Reshaping a minibinder against SecB

The starting design is an 88-residue helical minibinder set against the preprotein translocase subunit SecB from Aporhodopirellula rubra. All structures and effects described here come from computation, with no experimental measurement.

Target sequence: MTHKLIELTSLVSPHASVLRIRMTSGQFNSPDHLPERNAVEFAVSAKYLPVEGDGRCACDVSVKVRTTDNSEESEESEETGLQILANYEVLFSIEGEHEQEAIEAFARLNGVFTAWPYMREFTQSCTCRMDLPPLTLPLVTAPAIANHLSKDEDVDIPAIE

Starting design: SIDLKFLKDEGGKLALEAAEDGEDGAYFALIFQYAANIAQLIEQGHDPRIFLQDLEAIYEELKEYKGPDDPEVQKFLDALAEIIKEAQ

Predicted starting complex, target first:
């Protein structure tokens, strides 16, 4: 077994529906310019939120996008680039009885998947407002997200492509 | 018009069936349900263009799973393709 989080989630996901997603906060810093060569990095976290109401749960998803100077002379990278942060709350309804561990796995993994397209749109919109070239978040895969969330660590998710 | 209710209901059904196919099935159950969740958000009024890249990825993943060899999966893929076409 390579993806326990996916296994646990699969016990719940057929019985679940998304009720709502909303952005709870959004921030960006507009740099004066981007270096000619820069790298895009992502950080994601997903925190299970118990909520009132039978058969409901939520996830607080935080996504950070930043650019760093990838030039040969880069000694100071993180503070000179673009930074965009957003938080989303995703609310689910779940039918039936399930183990708490499975409910939490479901909420965390599906929270990220549900929020990711919205973060992609937000990032692109922000770069447009900054008068910078559009930055479009890449696709992420379920194994990549599951591996990251299973480690319970803050680890940048590498861009796909 | 696009049958979002079909995608929601059938996605859940196919997810349940896939979950019974062991570890590989657990992965595809997740993908079916994700497609159903997107359909539900679109039915709530969310812009389908937000999901275009994700829907295309889901389509390709499910095609590799059982696509042309499973009539129920192929029917689901056909409905998914209609959303993708509209979102373009």
């Amino acid at each position: 077994m390579t993806h326990k989080l996916i296994e646990l989630t699969s016990l719940v996901s057929p019985h679940a529906s998304v009720l709502r997603i909303r952005m709870t906060s959004g921030q960006f810093n507009s740099p004066d310019h981007l270096p000619e060569r820069n790298a895009v990095e992502f950080a994601v976290s997903a925190k299970y939120l118990p909520v009132e109401g039978d058969g409901r749960c939520a996830c607080d998803v935080s996504v950070k996008v930043r650019t760093t100077d990838n030039s040969e002379e880069s000694e100071e990278s993180e503070e000179t680039g673009l930074q965009i942060l957003a938080n989303y709350e995703v609310l689910f309804s779940i039918e039936g009885e399930h183990e708490q561990e499975a409910i939490e796995a479901f909420a965390r993994l599906n929270g990220v998947f549900t929020a990711w397209p919205y973060m992609r749109e937000f990032t692109q919109s922000c770069t447009c407002r900054m008068d910078l070239p559009p930055l479009t978040l890449p696709l992420v895969t379920a194994p990549a997200i599951a591996n990251h969330l299973s480690k319970d660590e803050d680890v940048d998710i590498p861009a796909i492509e | 018009s696009i049958d979002l209710k079909f995608l929601k209901d059938e996605g859940g059904k196919l997810a349940l069936e896939a979950a019974e196919d062991g570890e590989d099935g657990a992965y595809f159950a997740l993908i079916f349900q994700y497609a159903a969740n997107i359909a539900q958000l679109i039915e709530q009024g969310h812009d389908p263009r937000i999901f275009l890249q994700d829907l295309e990825a889901i389509y390709e993943e499910l095609k590799e799973y059982k696509g042309p060899d499973d009539p129920e999966v192929q029917k689901f893929l056909d409905a998914l393709a209609e959303i993708i076409k509209e979102a373009q």

The binder's first helix touches the target's Pro14. Its second helix runs from target Ile6 past Ser13 and Phe113 to the strand carrying Val18, making hydrogen bonds to exposed backbone. Its third helix covers target Pro117 and Tyr118, and binder Asp54 forms a salt bridge with target Arg120.

The first mutant, L30K+F51Y+D54T, is far inferior to the start by the score. It cannot be placed reliably on the target, so its contacts are unknown. It puts a charge where binder Leu30 meets target Ile6 and Leu109, adds a hydroxyl near target Pro117 and removes the salt bridge, any of which could contribute.

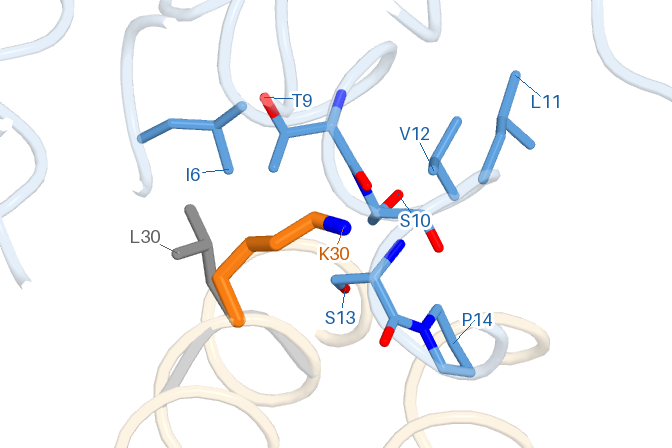
L30K laid onto the earlier pose near target Ile6, Thr9 and Ser13, with the old side chain gray, the new one orange and target residues blue. In every panel, a dashed line is a polar contact in that particular model; the discussion ignores those that don't recur across predictions.

Q33N+I50L ranks higher than the start. The shorter Asn33 hydrogen-bonds to the backbone of target Ser13, where Gln33 reaches that of Ala16. Leu50 keeps target Tyr118 and trades Pro117 for Glu121. Either edit may supply the gain, and both are carried forward.

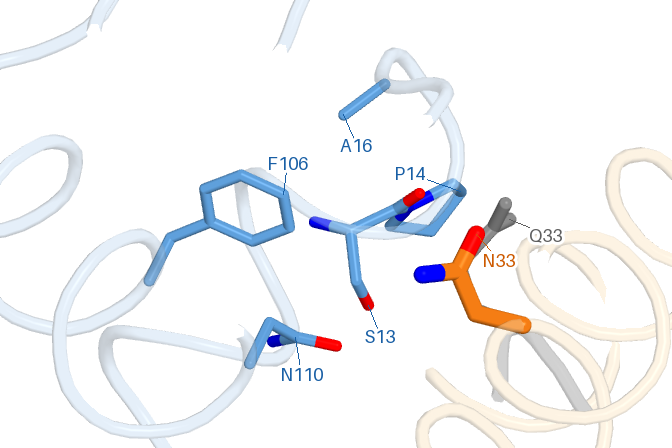
Q33N with target Ser13, Pro14, Ala16 and Asn110.

With A15D+L30M+L50Y, computed binding goes down relative to the best design so far. Asp15 gains a hydrogen bond to target Ser13, Met30 shifts from target Ile6 toward Leu109 and Phe113, and Tyr50 keeps the leucine's partners. The contacts give no clear reason for the loss.

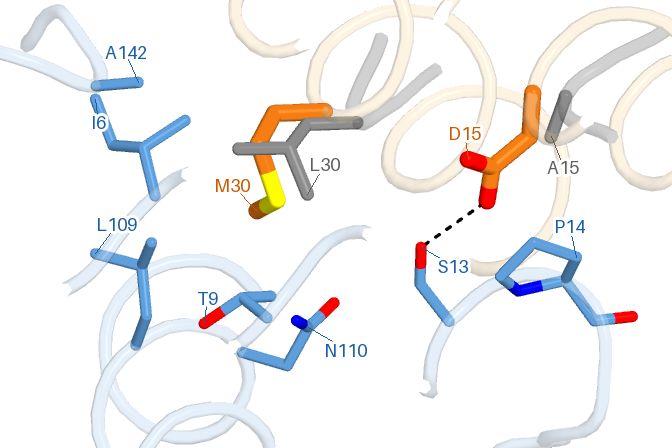
L30M and A15D with target Thr9, Ser13, Pro14 and Leu109.

D54E is predicted to bind much more tightly. Glu54 retains the salt bridge to target Arg120 and also lies against Pro117 and Leu139. The extra methylene probably lets it pair its charge while covering the nonpolar surface alongside. This edit joins the best design so far.

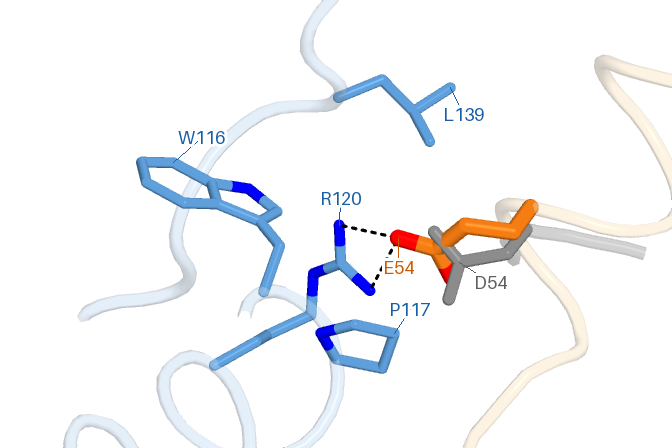
D54E with target Pro117, Arg120 and Leu139.

Q53Y leaves computed binding about level. The ring keeps the glutamine's contacts with target Arg120 and Leu139 and adds Thr136, to no evident benefit, so the binder retains Gln53.

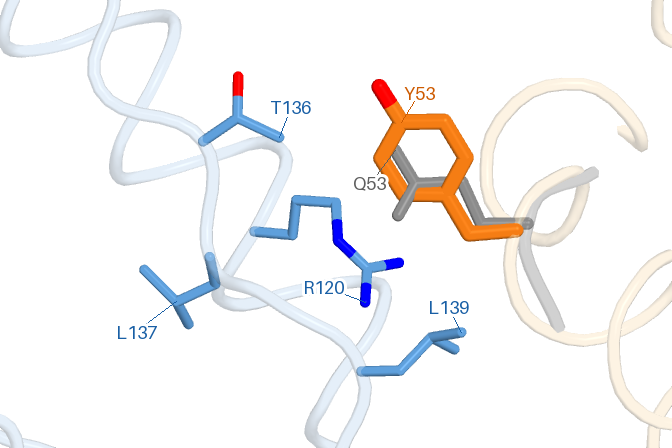
Q53Y with target Arg120, Thr136 and Leu139.

A15H+Q40K ranks far below the best design so far. His15 adds a hydrogen bond to target Ser13, and Lys40 touches target Ser17 as well as Val18, while binder Leu30 loses target Ser10. Crowding at position 15 or an unpaired charge at 40 might be responsible, but the contacts do not settle it.

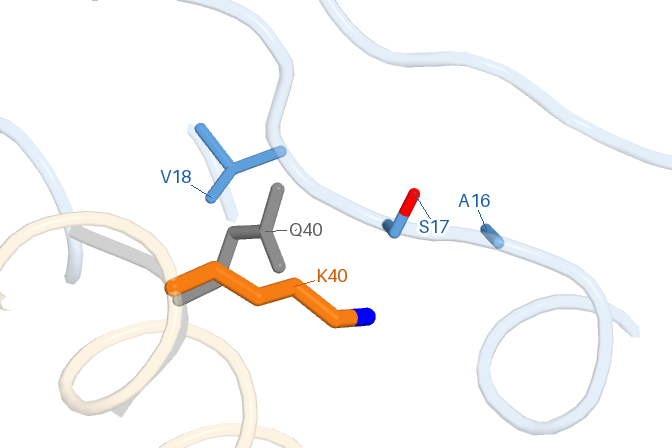
Q40K with target Ala16, Ser17 and Val18.

Y34L+N37S is predicted to bind more weakly. Leu34 still meets target Phe113 but cannot donate the tyrosine's hydrogen bond to its backbone, and Ser37 hardly reaches target Val18, which Asn37 covers. Both shortened side chains plausibly loosen the middle of the interface.

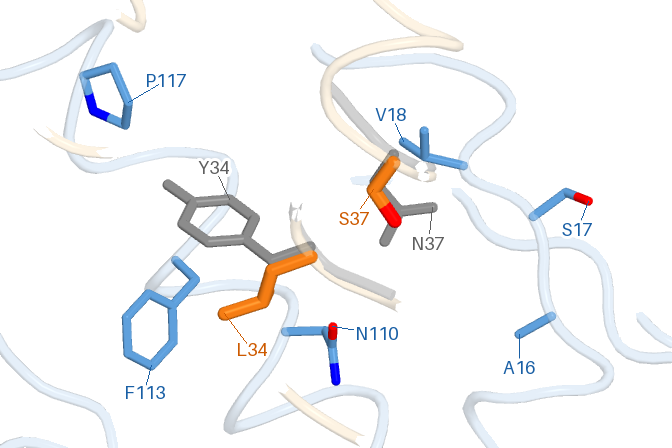
Y34L and N37S with target Val18, Phe113 and Pro117.

A15D+N37D+E54N is predicted to be severely damaging, and no dependable complex emerges. The binder loses the charge that pairs with target Arg120 and gains carboxylates near target Pro14 and Val18, where no complementary charge is apparent. Their separate costs cannot be told apart.

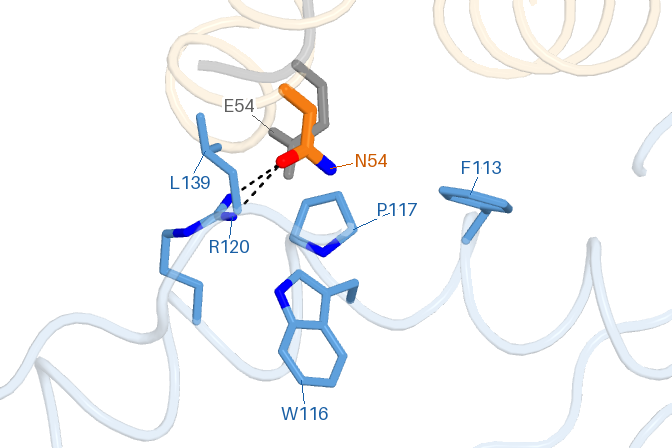
E54N with target Pro117, Arg120 and Leu139.

E23D+L41I is inferior by the score. Asp23 keeps the binder's backbone hydrogen bond to target Thr2 but brings its negative charge close to target Glu7. Ile41 still touches target Val18, although binder Gln40 no longer does. Repulsion and altered packing are both reasonable suspects.

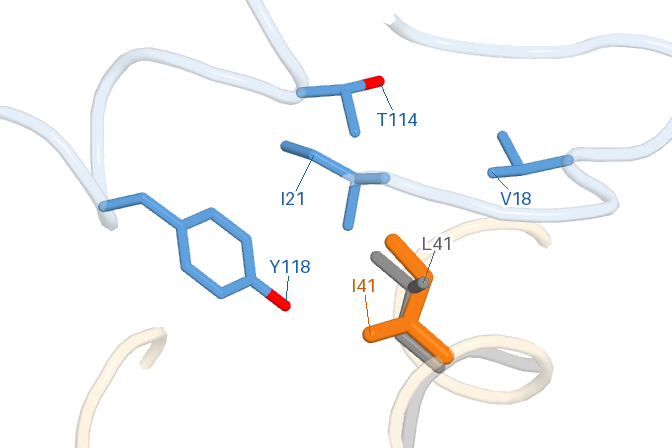
L41I with target Val18, Ile21 and Tyr118.

For A15E+Y34L+N37A, computed binding falls steeply. Glu15 hydrogen-bonds to target Ser13, but Leu34 again gives up the bond to the target's Phe113 backbone and Ala37 only grazes target Val18. The result echoes the earlier shortening at 34 and 37, and the new hydrogen bond does not compensate.

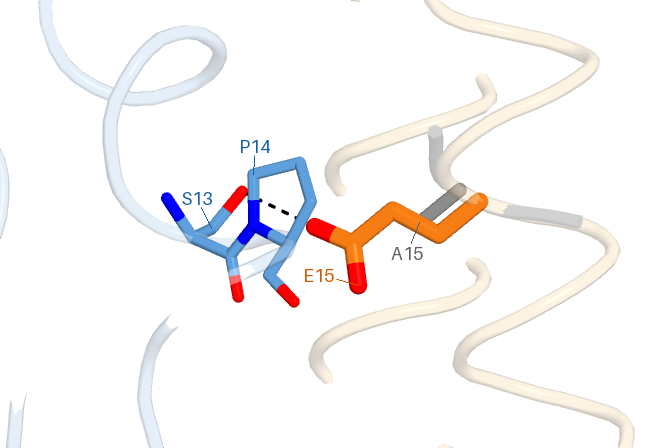
A15E with target Ser13 and Pro14.

L16Y+L50V is predicted to be tolerated, with essentially no change. Tyr16 extends from target Pro14 to His15, and Val50 keeps target Tyr118 while exchanging Glu121 for Pro117. Both positions seem to allow some latitude in size, and neither edit is kept.

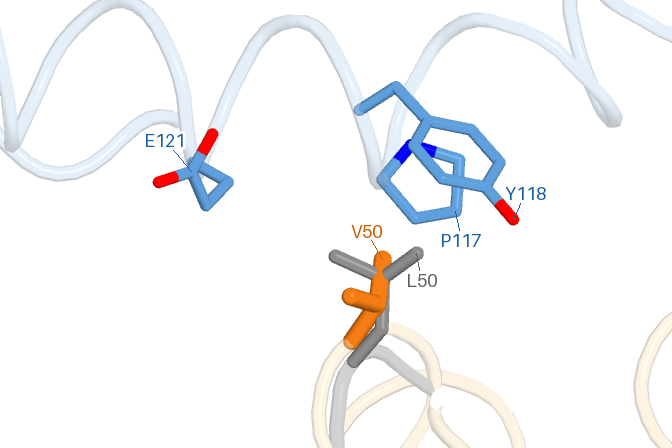
L50V with target Pro117, Tyr118 and Glu121.

A19Q+E23K+Y27F is predicted to be advantageous. Where Ala19 scarcely reaches target Ser10, Gln19 hydrogen-bonds to the backbone of target Leu11 and rests against Pro14. Lys23 preserves the backbone bond to target Thr2 and may suit the nearby acidic Glu7, though no salt bridge appears. Phe27 meets target Ala142 as the tyrosine does. The credit cannot be divided, and all three edits enter the best design so far.

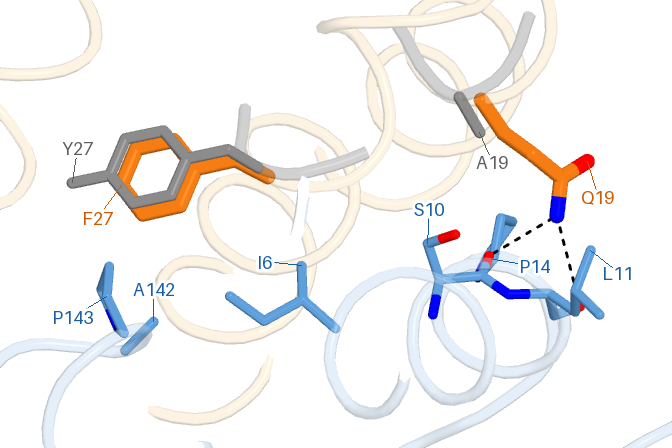
Y27F and A19Q with target Leu11, Pro14 and Ala142.

E54L ranks far lower than that design. Leu54 contacts target Phe113 in place of Pro117 and Leu139, and the salt bridge is gone. Binder Gln53 and Ala57 also lose target Arg120 and Leu139, respectively. A purely hydrophobic side chain apparently cannot hold this patch together.

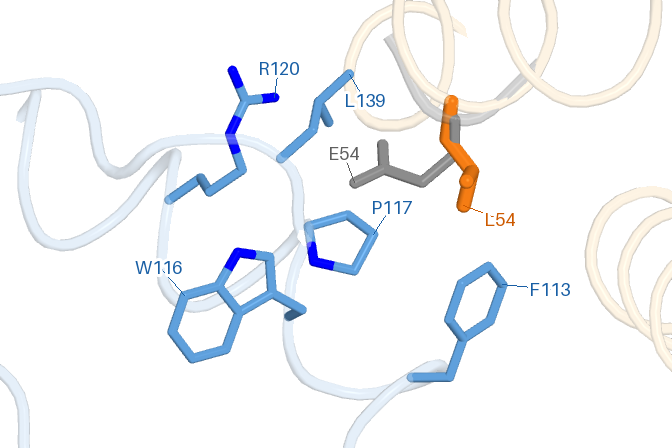
E54L with target Phe113, Pro117, Arg120 and Leu139.

Y34Q+L41K is predicted to bind far more weakly. Gln34 stays against target Phe113 without the backbone hydrogen bond. Lys41 makes only marginal contact with target Val18, Ile21 and Tyr118, a largely nonpolar patch that probably suits leucine better than a charge.

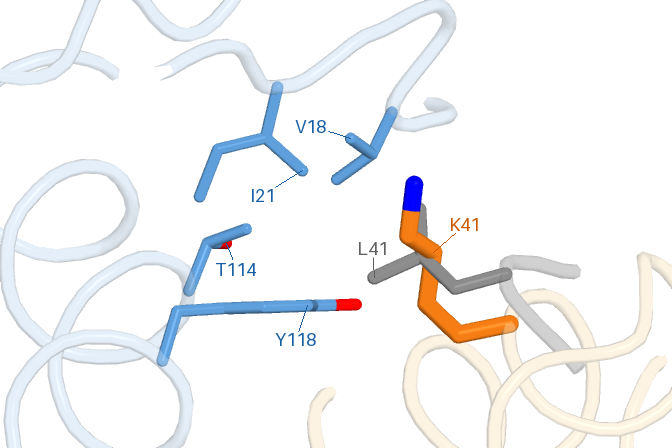
L41K with target Val18, Ile21 and Tyr118.

A15S+L30V+Y34R ranks about level with the best design so far and is not adopted. Ser15 keeps target Pro14, and Val30 keeps target Thr9 and Ser10 but loses Ile6. Arg34 reproduces both the tyrosine's contact with target Phe113 and its backbone hydrogen bond. Set beside leucine and glutamine, this suggests that a long-reaching donor matters more here than a ring.

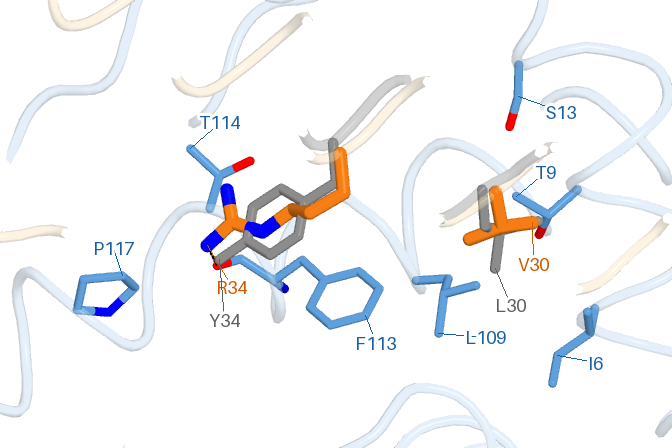
L30V and Y34R with target Ile6, Thr9 and Phe113.

With L16T+H46I+Q53L, computed binding hardly moves. Thr16 largely withdraws from target Pro14, Ile46 loses the histidine's hydrogen bond and most of its contact with target Tyr118, and Leu53 keeps target Arg120 and Leu139. The lost contacts appear dispensable, unless the edits offset one another. None is carried forward.

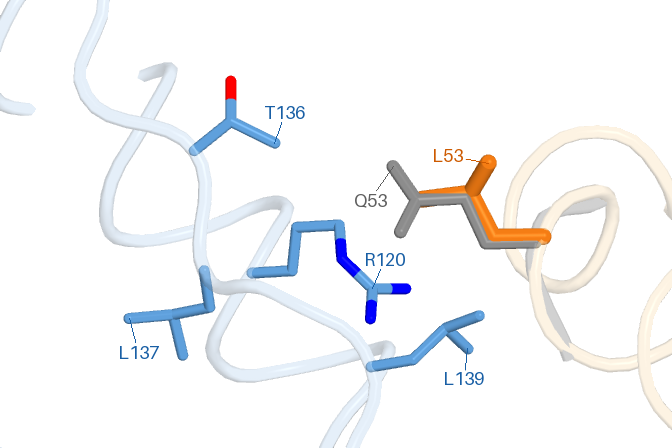
Q53L with target Arg120, Thr136 and Leu139.

E54G is far inferior by the score. Glycine gives up the salt bridge and target Pro117 and retains only a trace of contact with Leu139, while binder Gln53 and Ala57 again lose contacts. Glycine may also weaken the helix, but the similar result with leucine points to the missing glutamate.

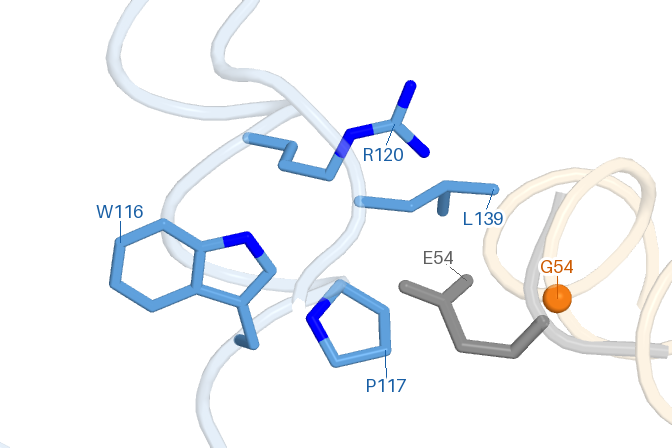
E54G with target Pro117, Arg120 and Leu139.

F51M is predicted to be roughly neutral. Met51 keeps target Pro117 but lets go of Tyr118, suggesting that a flexible hydrophobic chain can stand in for the ring. The binder keeps Phe51.

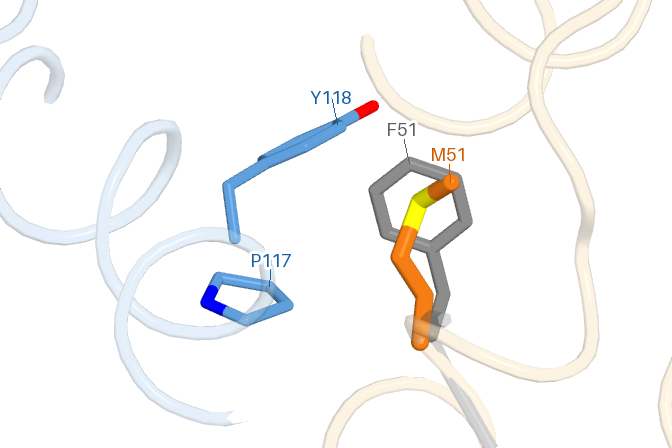
F51M with target Pro117 and Tyr118.

The best design overall carries A19Q+E23K+Y27F+Q33N+I50L+D54E. It ranks far above the start, and its interface is predicted with confidence.

Final design: SIDLKFLKDEGGKLALEAQEDGKDGAFFALIFNYAANIAQLIEQGHDPRLFLQELEAIYEELKEYKGPDDPEVQKFLDALAEIIKEAQ

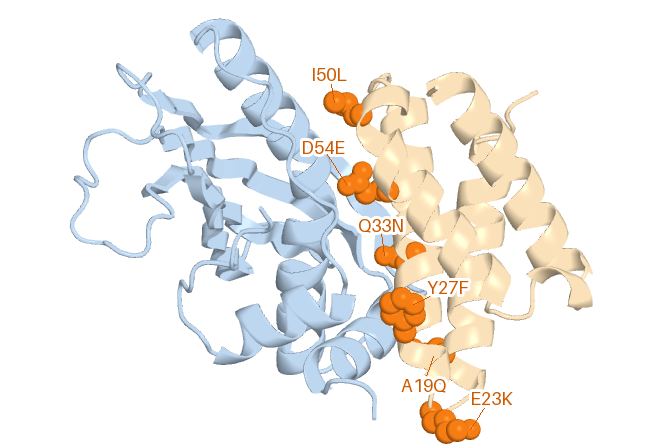
The final complex, with the target pale blue, the binder pale orange and side chains that differ from the start as orange spheres.

What the predictions favor most clearly is glutamate at binder position 54, long enough to cover target Pro117 and Leu139 while pairing with Arg120. Aspartate, leucine and glycine each rank far below it there. The remaining preferences rest mostly on combined edits and are less certain. Along the binder's second helix, they favor a nonpolar residue at 30, asparagine at 33 and 37 to bond with the target backbone from Ser13 to Val18, a long donor such as tyrosine or arginine at 34, and leucine at 41 against target Val18. Gln19, Lys23 and Phe27 are favored as a set.

Binder positions 50 and 51 accept several nonpolar side chains over target Pro117 and Tyr118, and positions 16, 46 and 53 look permissive. Position 15 is best left small, since every mutant with a larger residue there ranks lower, even when it gains a hydrogen bond. The predictions also argue against shortening 34 and 37, introducing charges beside target Val18, and bringing an acid close to target Glu7.